The target is thiamine-phosphate synthase from Helicobacter pylori.

Target sequence: MFDANCLKLMFVAGSQDFYHIKGGKNDRINALLDALELALQSKITAFQFRQKGDLALQDPIEIKQLALECQKLCQKYGAPFIVNDEVQLALELKADGVHVGQEDMAIEEVMALCKKRLFIGLSVNTLEQALKVRHLDGVAYFGVGPIFPTQSKKDKQVVGVELLKKIKDSGIKKPLIAIGGITAHNASKLREYGGIAVISAITQAKDKALAVGKLLKNA

Starting binder sequence: SDEDEEEFARQFTSAEQNRLLRFMRKLASRAERGERGDGEVSEDDPPEDKRLFRQHQDFLRRRGLEGLSIFEKIRYAGMILLRFRQ

The predicted pose of the binder on its target:
Amino acid sequence: MFDANCLKLMFVAGSQDFYHIKGGKNDRINALLDALELALQSKITAFQFRQKGDLALQDPIEIKQLALECQKLCQKYGAPFIVNDEVQLALELKADGVHVGQEDMAIEEVMALCKKRLFIGLSVNTLEQALKVRHLDGVAYFGVGPIFPTQSKKDKQVVGVELLKKIKDSGIKKPLIAIGGITAHNASKLREYGGIAVISAITQAKDKALAVGKLLKNA
Amino acid sequence: SDEDEEEFARQFTSAEQNRLLRFMRKLASRAERGERGDGEVSEDDPPEDKRLFRQHQDFLRRRGLEGLSIFEKIRYAGMILLRFRQ
Repeated sequence: MFDANCLKLMFVAGSQDFYHIKGGKNDRINALLDALELALQSKITAFQFRQKGDLALQDPIEIKQLALECQKLCQKYGAPFIVNDEVQLALELKADGVHVGQEDMAIEEVMALCKKRLFIGLSVNTLEQALKVRHLDGVAYFGVGPIFPTQSKKDKQVVGVELLKKIKDSGIKKPLIAIGGITAHNASKLREYGGIAVISAITQAKDKALAVGKLLKNA
Repeated sequence: SDEDEEEFARQFTSAEQNRLLRFMRKLASRAERGERGDGEVSEDDPPEDKRLFRQHQDFLRRRGLEGLSIFEKIRYAGMILLRFRQ
């Protein structure tokens, strides 16, 4: 059952997010599992498994094995386990939730597959997108981003704190989670709009327990 | 077969399975870097990690699978976890 309080601090990661660790894929896998356990001990409120990009695992069996290990850690500490993009994997693992974007499986199909079994998060990048789906009771929360500037090759529009405000001002009651460029320094700007999701603020931190603590204090 | 794989799953708690996999990945990393031989443990490795790995090797030996590389051992254990999740 979805509890919006799980959105306070969501850690989003896969093994690819440990590209700074020297070695091969097994070193990055262990780095992810170590970081996740430490983040859970430090009281993150949810974890989203996201395995995509150049250094991501490509073998479906290895991906499912890693997802299962992350899920077992989440269960040990009582945090929701969410799968990014891969609806069938989420169903196979009996994850707590699945998160999809605008370019993934159509939200109506996701709802049909998932409505009784796991909660659904949906990324929205414009007010128009949020308004089109605001009435879908099967969608538990909206992910909104990128909030702050990130390393973009293109002049990508930061949809920013302004989009969060526009969504709230439109009367949409759906819980929100912000993502993109969030750090301990800028997280407090987002407090009134909902929760936060981070990747590098935890994965790249030298002291991950301290990083989680600072994020929780400012969220 | 299925009975053998179910026996493997029952031999280790979920926490022990996760610890074993993490340890085998450390061994695989050492082998990839050329620091040690395939599946070779160090005197400095935690005793519990060495105990779990020895237990897994004994299980594989009883099935005639002692010749698997460390990489194949990781995949074999992962396949069992996928079938007998608990």

All structures and binding effects described here are computed predictions, and none has been measured.

The first step substitutes A to I at binder position 15, and the variant ranks worse than the starting design. A15 has no stable contact, whereas I15 rests against target K76. Elsewhere, binder R85 loses its packing with target L93, which may offset the gain. The starting design remains the baseline.

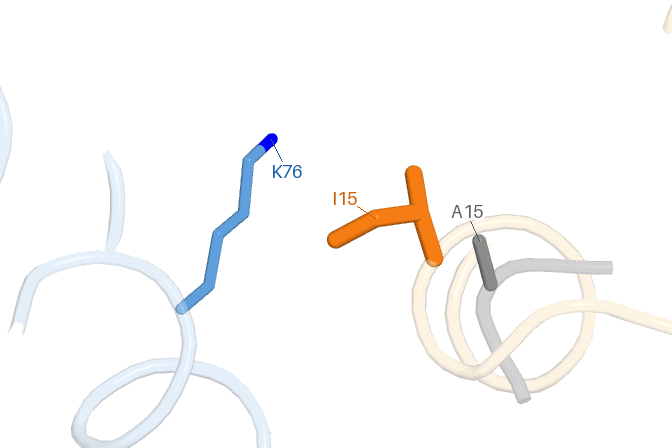
A to I at position 15 beside target K76, with the old side chain in gray, the new one in orange and the target residue in blue. Throughout, dashed lines are the polar contacts of just the one model drawn; only those that persist from model to model count as bonds in the text.

With I to T at position 74, the binder is predicted to bind worse. I74 grazes target N26 and Q65, and T74 only Q65. Binder M79 gains contact with target I61, but binder R22 loses its bonds to target N30 and E37, and binder R25 also leaves N30. These indirect losses may explain the result, and I74 stays.

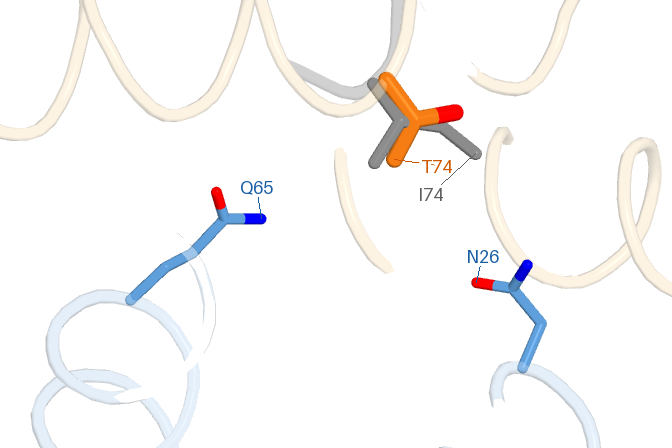
I to T at position 74, with target N26 and Q65.

Substituting R to F at position 85 is predicted to be neutral. R85, in a binder loop, lies against target L68 and L93 and hydrogen-bonds to the backbone of E92 and L93. F85 instead contacts target L68 and K72, while binder L82 adds target Q65. New packing appears to balance the lost bonds, and the baseline is unchanged.

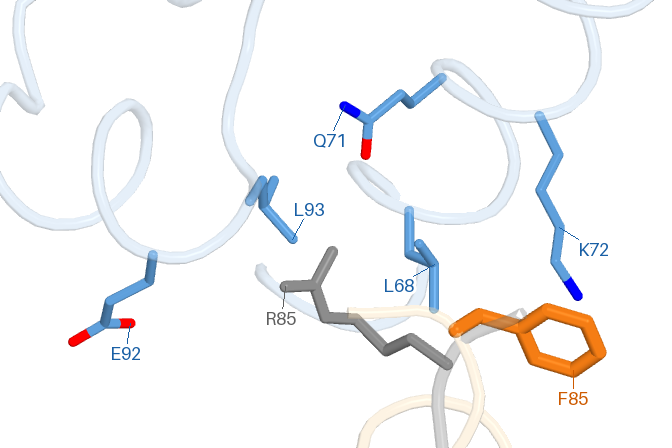
R to F at position 85, with target L68, Q71, K72, E92 and L93.

The next step, R to L at position 22, ranks far worse. From binder helix 2, R22 forms salt bridges with target D34 and E37, packs against L33 and makes a backbone hydrogen bond to N30. The variant cannot be placed reliably on the target, plausibly because leucine cannot pair with the acidic side chains. R22 is retained.

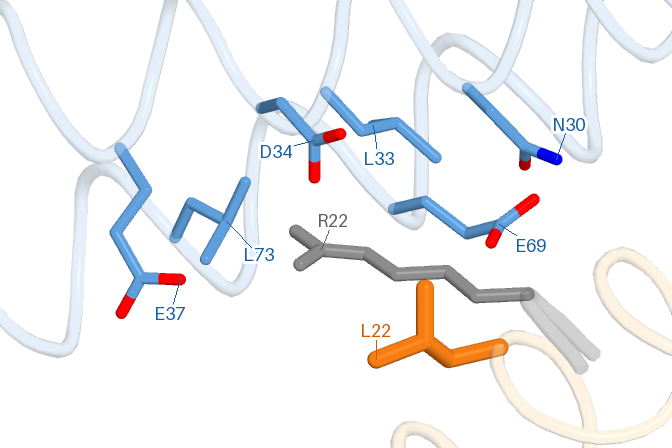
R to L at position 22, with target N30, L33, D34, E37, E69 and L73.

Together, L to Y at position 21 and R to M at position 85 rank about level with the baseline. Y21 keeps the leucine's contact with target E69 and adds packing and a hydrogen bond to Q65, while M85 retains only target L68. Binder A28 and E32 gain contact with target N26, and binder M79 with target I61. Against this, binder R22 loses its bonds to target N30 and E37, and binder R25 its packing with N30. Gains and losses seem to cancel, and neither substitution is kept.

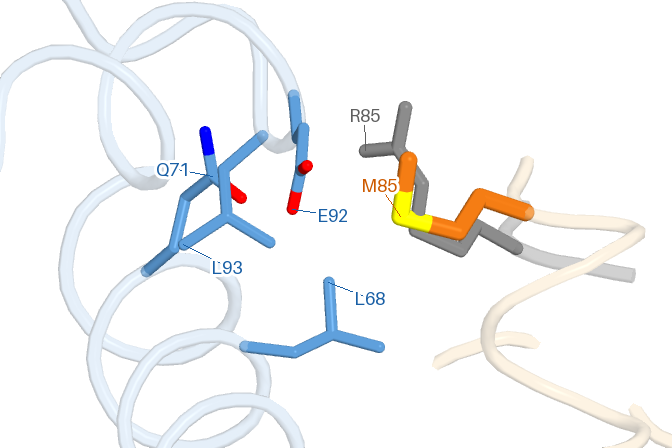
R to M at position 85, with target L68, Q71, E92 and L93.

L to D at position 82 is computed to be unfavorable. L82, in binder helix 4, sits against target K64, whereas the aspartate variant has no dependable binding geometry. Although aspartate could in principle pair with lysine, the result suggests that nonpolar contact matters more here. The baseline stands.

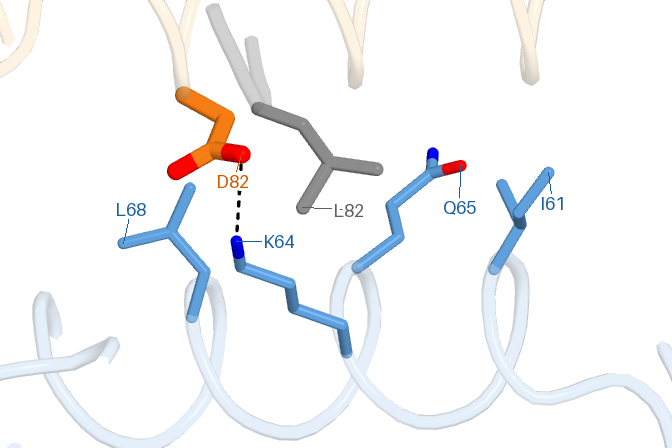
L to D at position 82, with target I61, K64, Q65 and L68.

At the same site, L to R at position 82 is predicted to be strongly deleterious. Again the complex is too uncertain to show what replaces the contact with target K64, though repulsion from that lysine may contribute. With both charges disfavored, the position appears to need a hydrophobic side chain, and L82 stays.

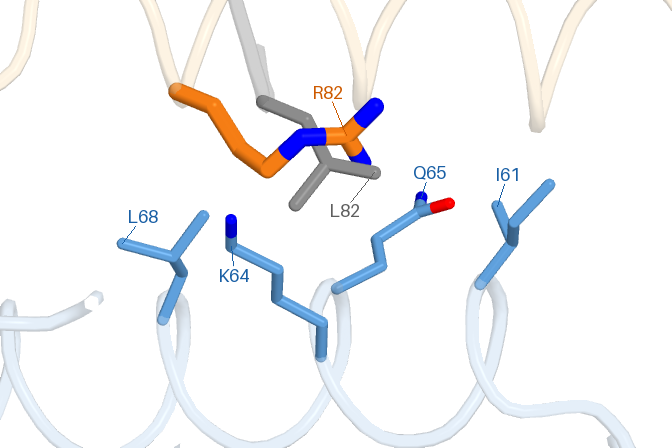
L to R at position 82, with target I61, K64, Q65 and L68.

The variant with R to V at position 22 ranks worse and is set aside. Its placement is uncertain, but valine, like leucine, cannot replace the salt bridges to target D34 and E37. The contacts do not explain why it costs less than leucine.

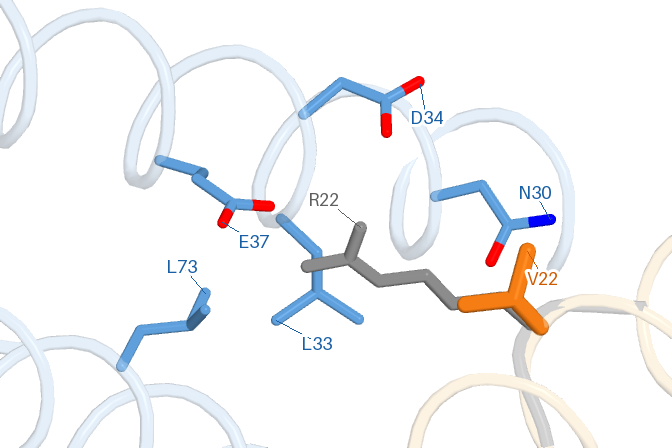
R to V at position 22, with target N30, L33, D34, E37 and L73.

Combining L to R at position 21 with L to I at position 81 gives a variant predicted to bind far worse. In the baseline, L21 lies against target E69, and L81 brushes target L68 and K72. No reliable arrangement emerges for the variant, and the loss cannot be assigned to either substitution. Both are dropped.

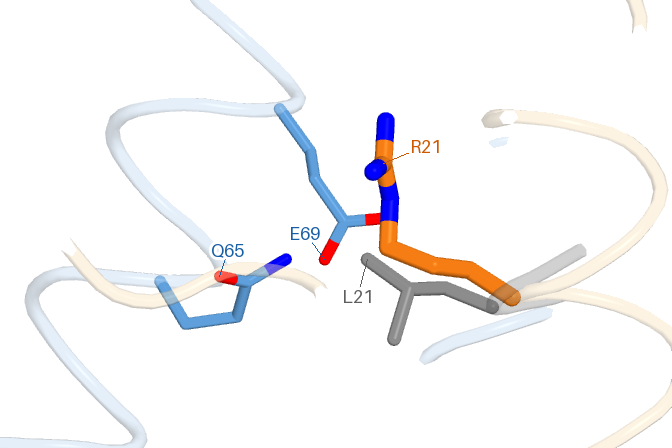
L to R at position 21, with target Q65 and E69.

With F to E at position 71, the modelled interface improves. F71, in binder helix 4, only skims target N26, whereas E71 hydrogen-bonds to it. A polar partner for that asparagine apparently outweighs the cost of bringing a negative charge near target E62. This variant becomes the baseline.

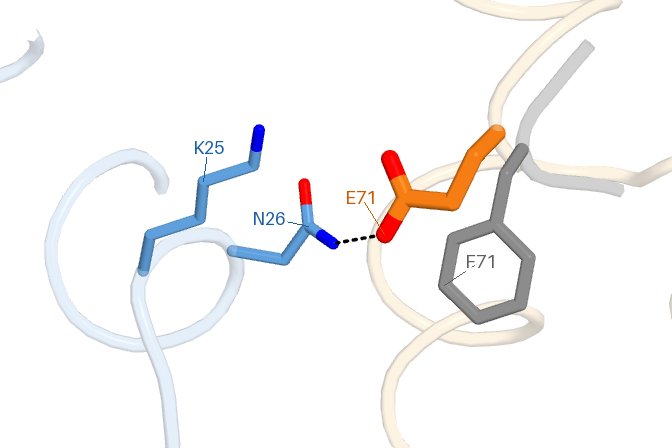
F to E at position 71, with target K25 and N26.

R to K at position 25, paired with R to K at position 85, ranks far worse than the new baseline. R25 lies across target N26, I29 and N30 and forms a salt bridge with E69, while R85 contacts target L68 and L93. The variant's binding mode is unresolved. Lysine preserves charge, so arginine's reach or broader hydrogen-bonding group probably matters at one or both sites. Both arginines are retained.

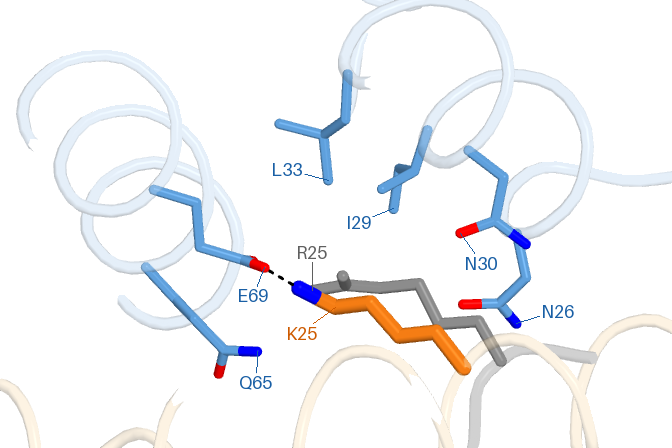
R to K at position 25, with target N26, I29, N30, L33, Q65 and E69.

N to V at position 18 is predicted to be beneficial. N18, in binder helix 2, makes only glancing contact with target E69, K72 and L73, whereas V18 packs against K72. Valine likely suits the hydrocarbon part of that lysine, enough to offset binder R85 losing its hydrogen bond and packing with target L93. V18 joins E71 in the baseline.

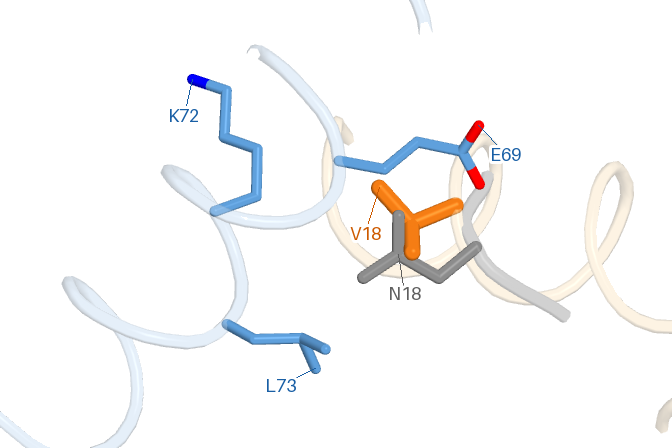
N to V at position 18, with target E69, K72 and L73.

The following step introduces R to G at position 22 and Q to W at position 86, and the modelled interface deteriorates. G22 keeps the backbone hydrogen bond to target N30 but gives up L33, D34 and E37. Q86 lightly touches target K72, while W86 finds no lasting partner. Binder L81 also loses its packing with target L68, although binder E32 no longer sits near the like-charged target D27. The missing salt bridges are a likely cause, consistent with the earlier position 22 variants, but this step does not isolate them. Neither substitution is kept.

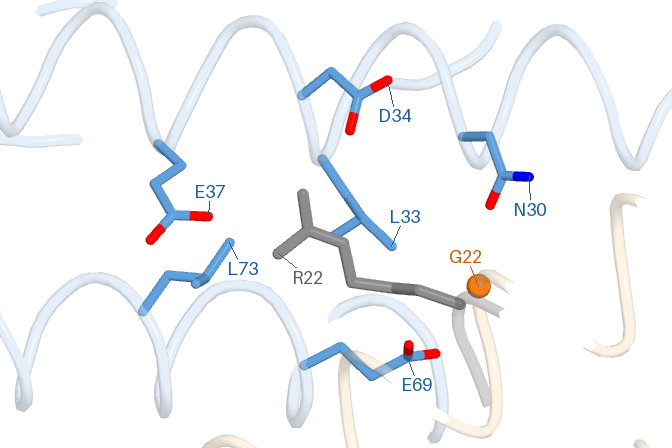
R to G at position 22, with target N30, L33, D34, E37, E69 and L73.

Repeated on the current baseline, A to I at position 15 ranks far better. Where alanine makes no stable contact, I15 now packs against target L73 as well as K76. In the first step it reached only K76 and ranked worse, so its value depends on context. The backgrounds differ by E71 and V18. The latter, one helical turn away, may help seat the isoleucine, though its role is not tested separately. I15 is carried forward.

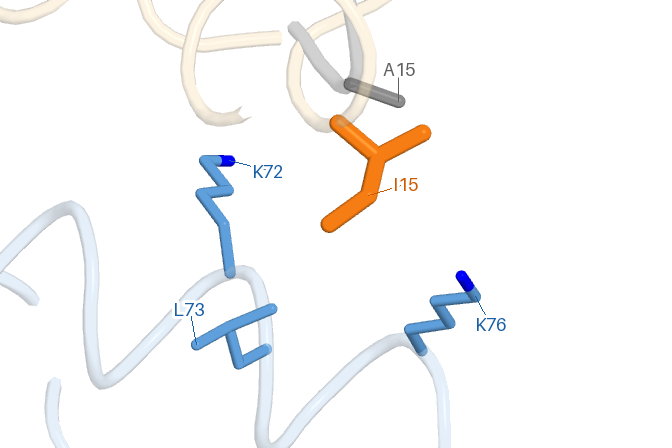
A to I at position 15, with target K72, L73 and K76.

L to K at position 21 together with I to S at position 74 is computed to be highly unfavorable. The packing of L21 against target E69 disappears, as do the light contacts of I74 with target N26 and Q65. Neither new residue engages the target consistently, and the binder sits differently. One or both of the original hydrophobic residues may help position it, and both stay.

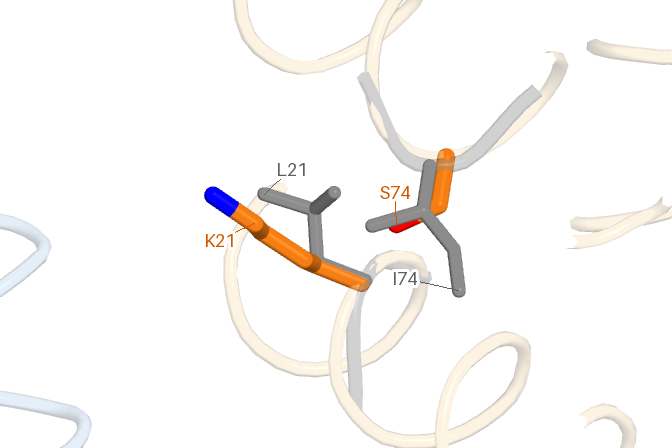
L to K at position 21 and I to S at position 74, with the old binder overlaid on the new pose and no target residue near enough to draw.

With F to L at position 12 and L to F at position 81, the binder is predicted to bind better. Loop position 12 has no persistent target contact before or after. L81 packs against target L68, whereas F81 only brushes L68 and K72. Binder Q17 gains a hydrogen bond to target K72, which suggests an indirect benefit, but the substituted residues' own contacts do not explain the result. Both are kept, and neither can be credited alone.

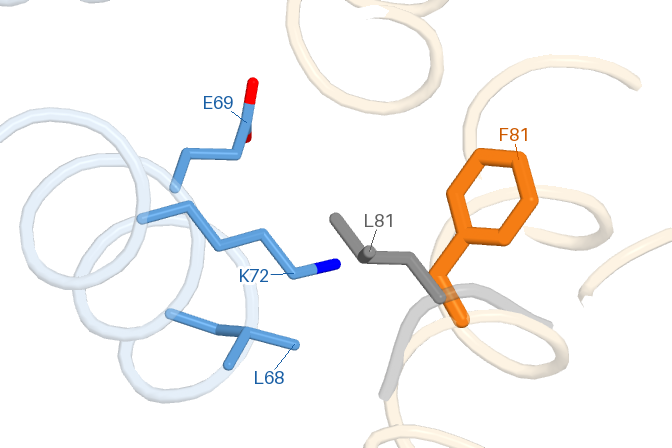
L to F at position 81, with target L68, E69 and K72.

The best design carries L12, I15, V18, E71 and F81. It ranks far better than the start, and its interface is predicted with confidence.

Final binder sequence: SDEDEEEFARQLTSIEQVRLLRFMRKLASRAERGERGDGEVSEDDPPEDKRLFRQHQDFLRRRGLEGLSIEEKIRYAGMIFLRFRQ

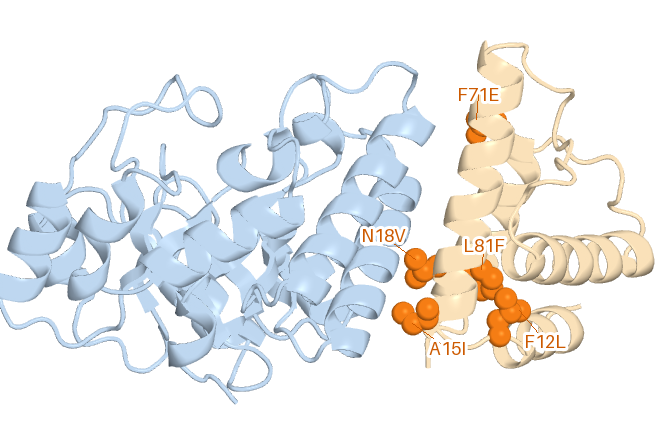
The final complex, with the target in pale blue, the binder in pale orange and side chains that differ from the start as orange spheres.

The predictions favor a binder whose helix 2 combines charge pairing with nonpolar packing. Binder R22 bridges target D34 and E37, binder R25 pairs with target E69, and binder S29 and R33 engage target D27. Earlier in that helix, branched hydrophobic residues at positions 15 and 18 cover target K72, L73 and K76, with I15 favored only in the background containing V18 and E71. Nearby, binder Q17 hydrogen-bonds to target K72, and binder L21 lies against target E69.

On binder helix 4, the models favor a hydrogen-bonding glutamate at position 71 for target N26 and a hydrophobic residue at position 82 against target K64, Q65 and L68, while binder R75 pairs with target D59 and E62. Loop position 85 tolerates phenylalanine in place of arginine. The predictions argue against nonpolar replacements for R22, either charge at position 82 and threonine at position 74. Less certainly, because they appear only in paired substitutions, they also disfavor a positive charge at position 21, lysine at position 25 and serine at position 74.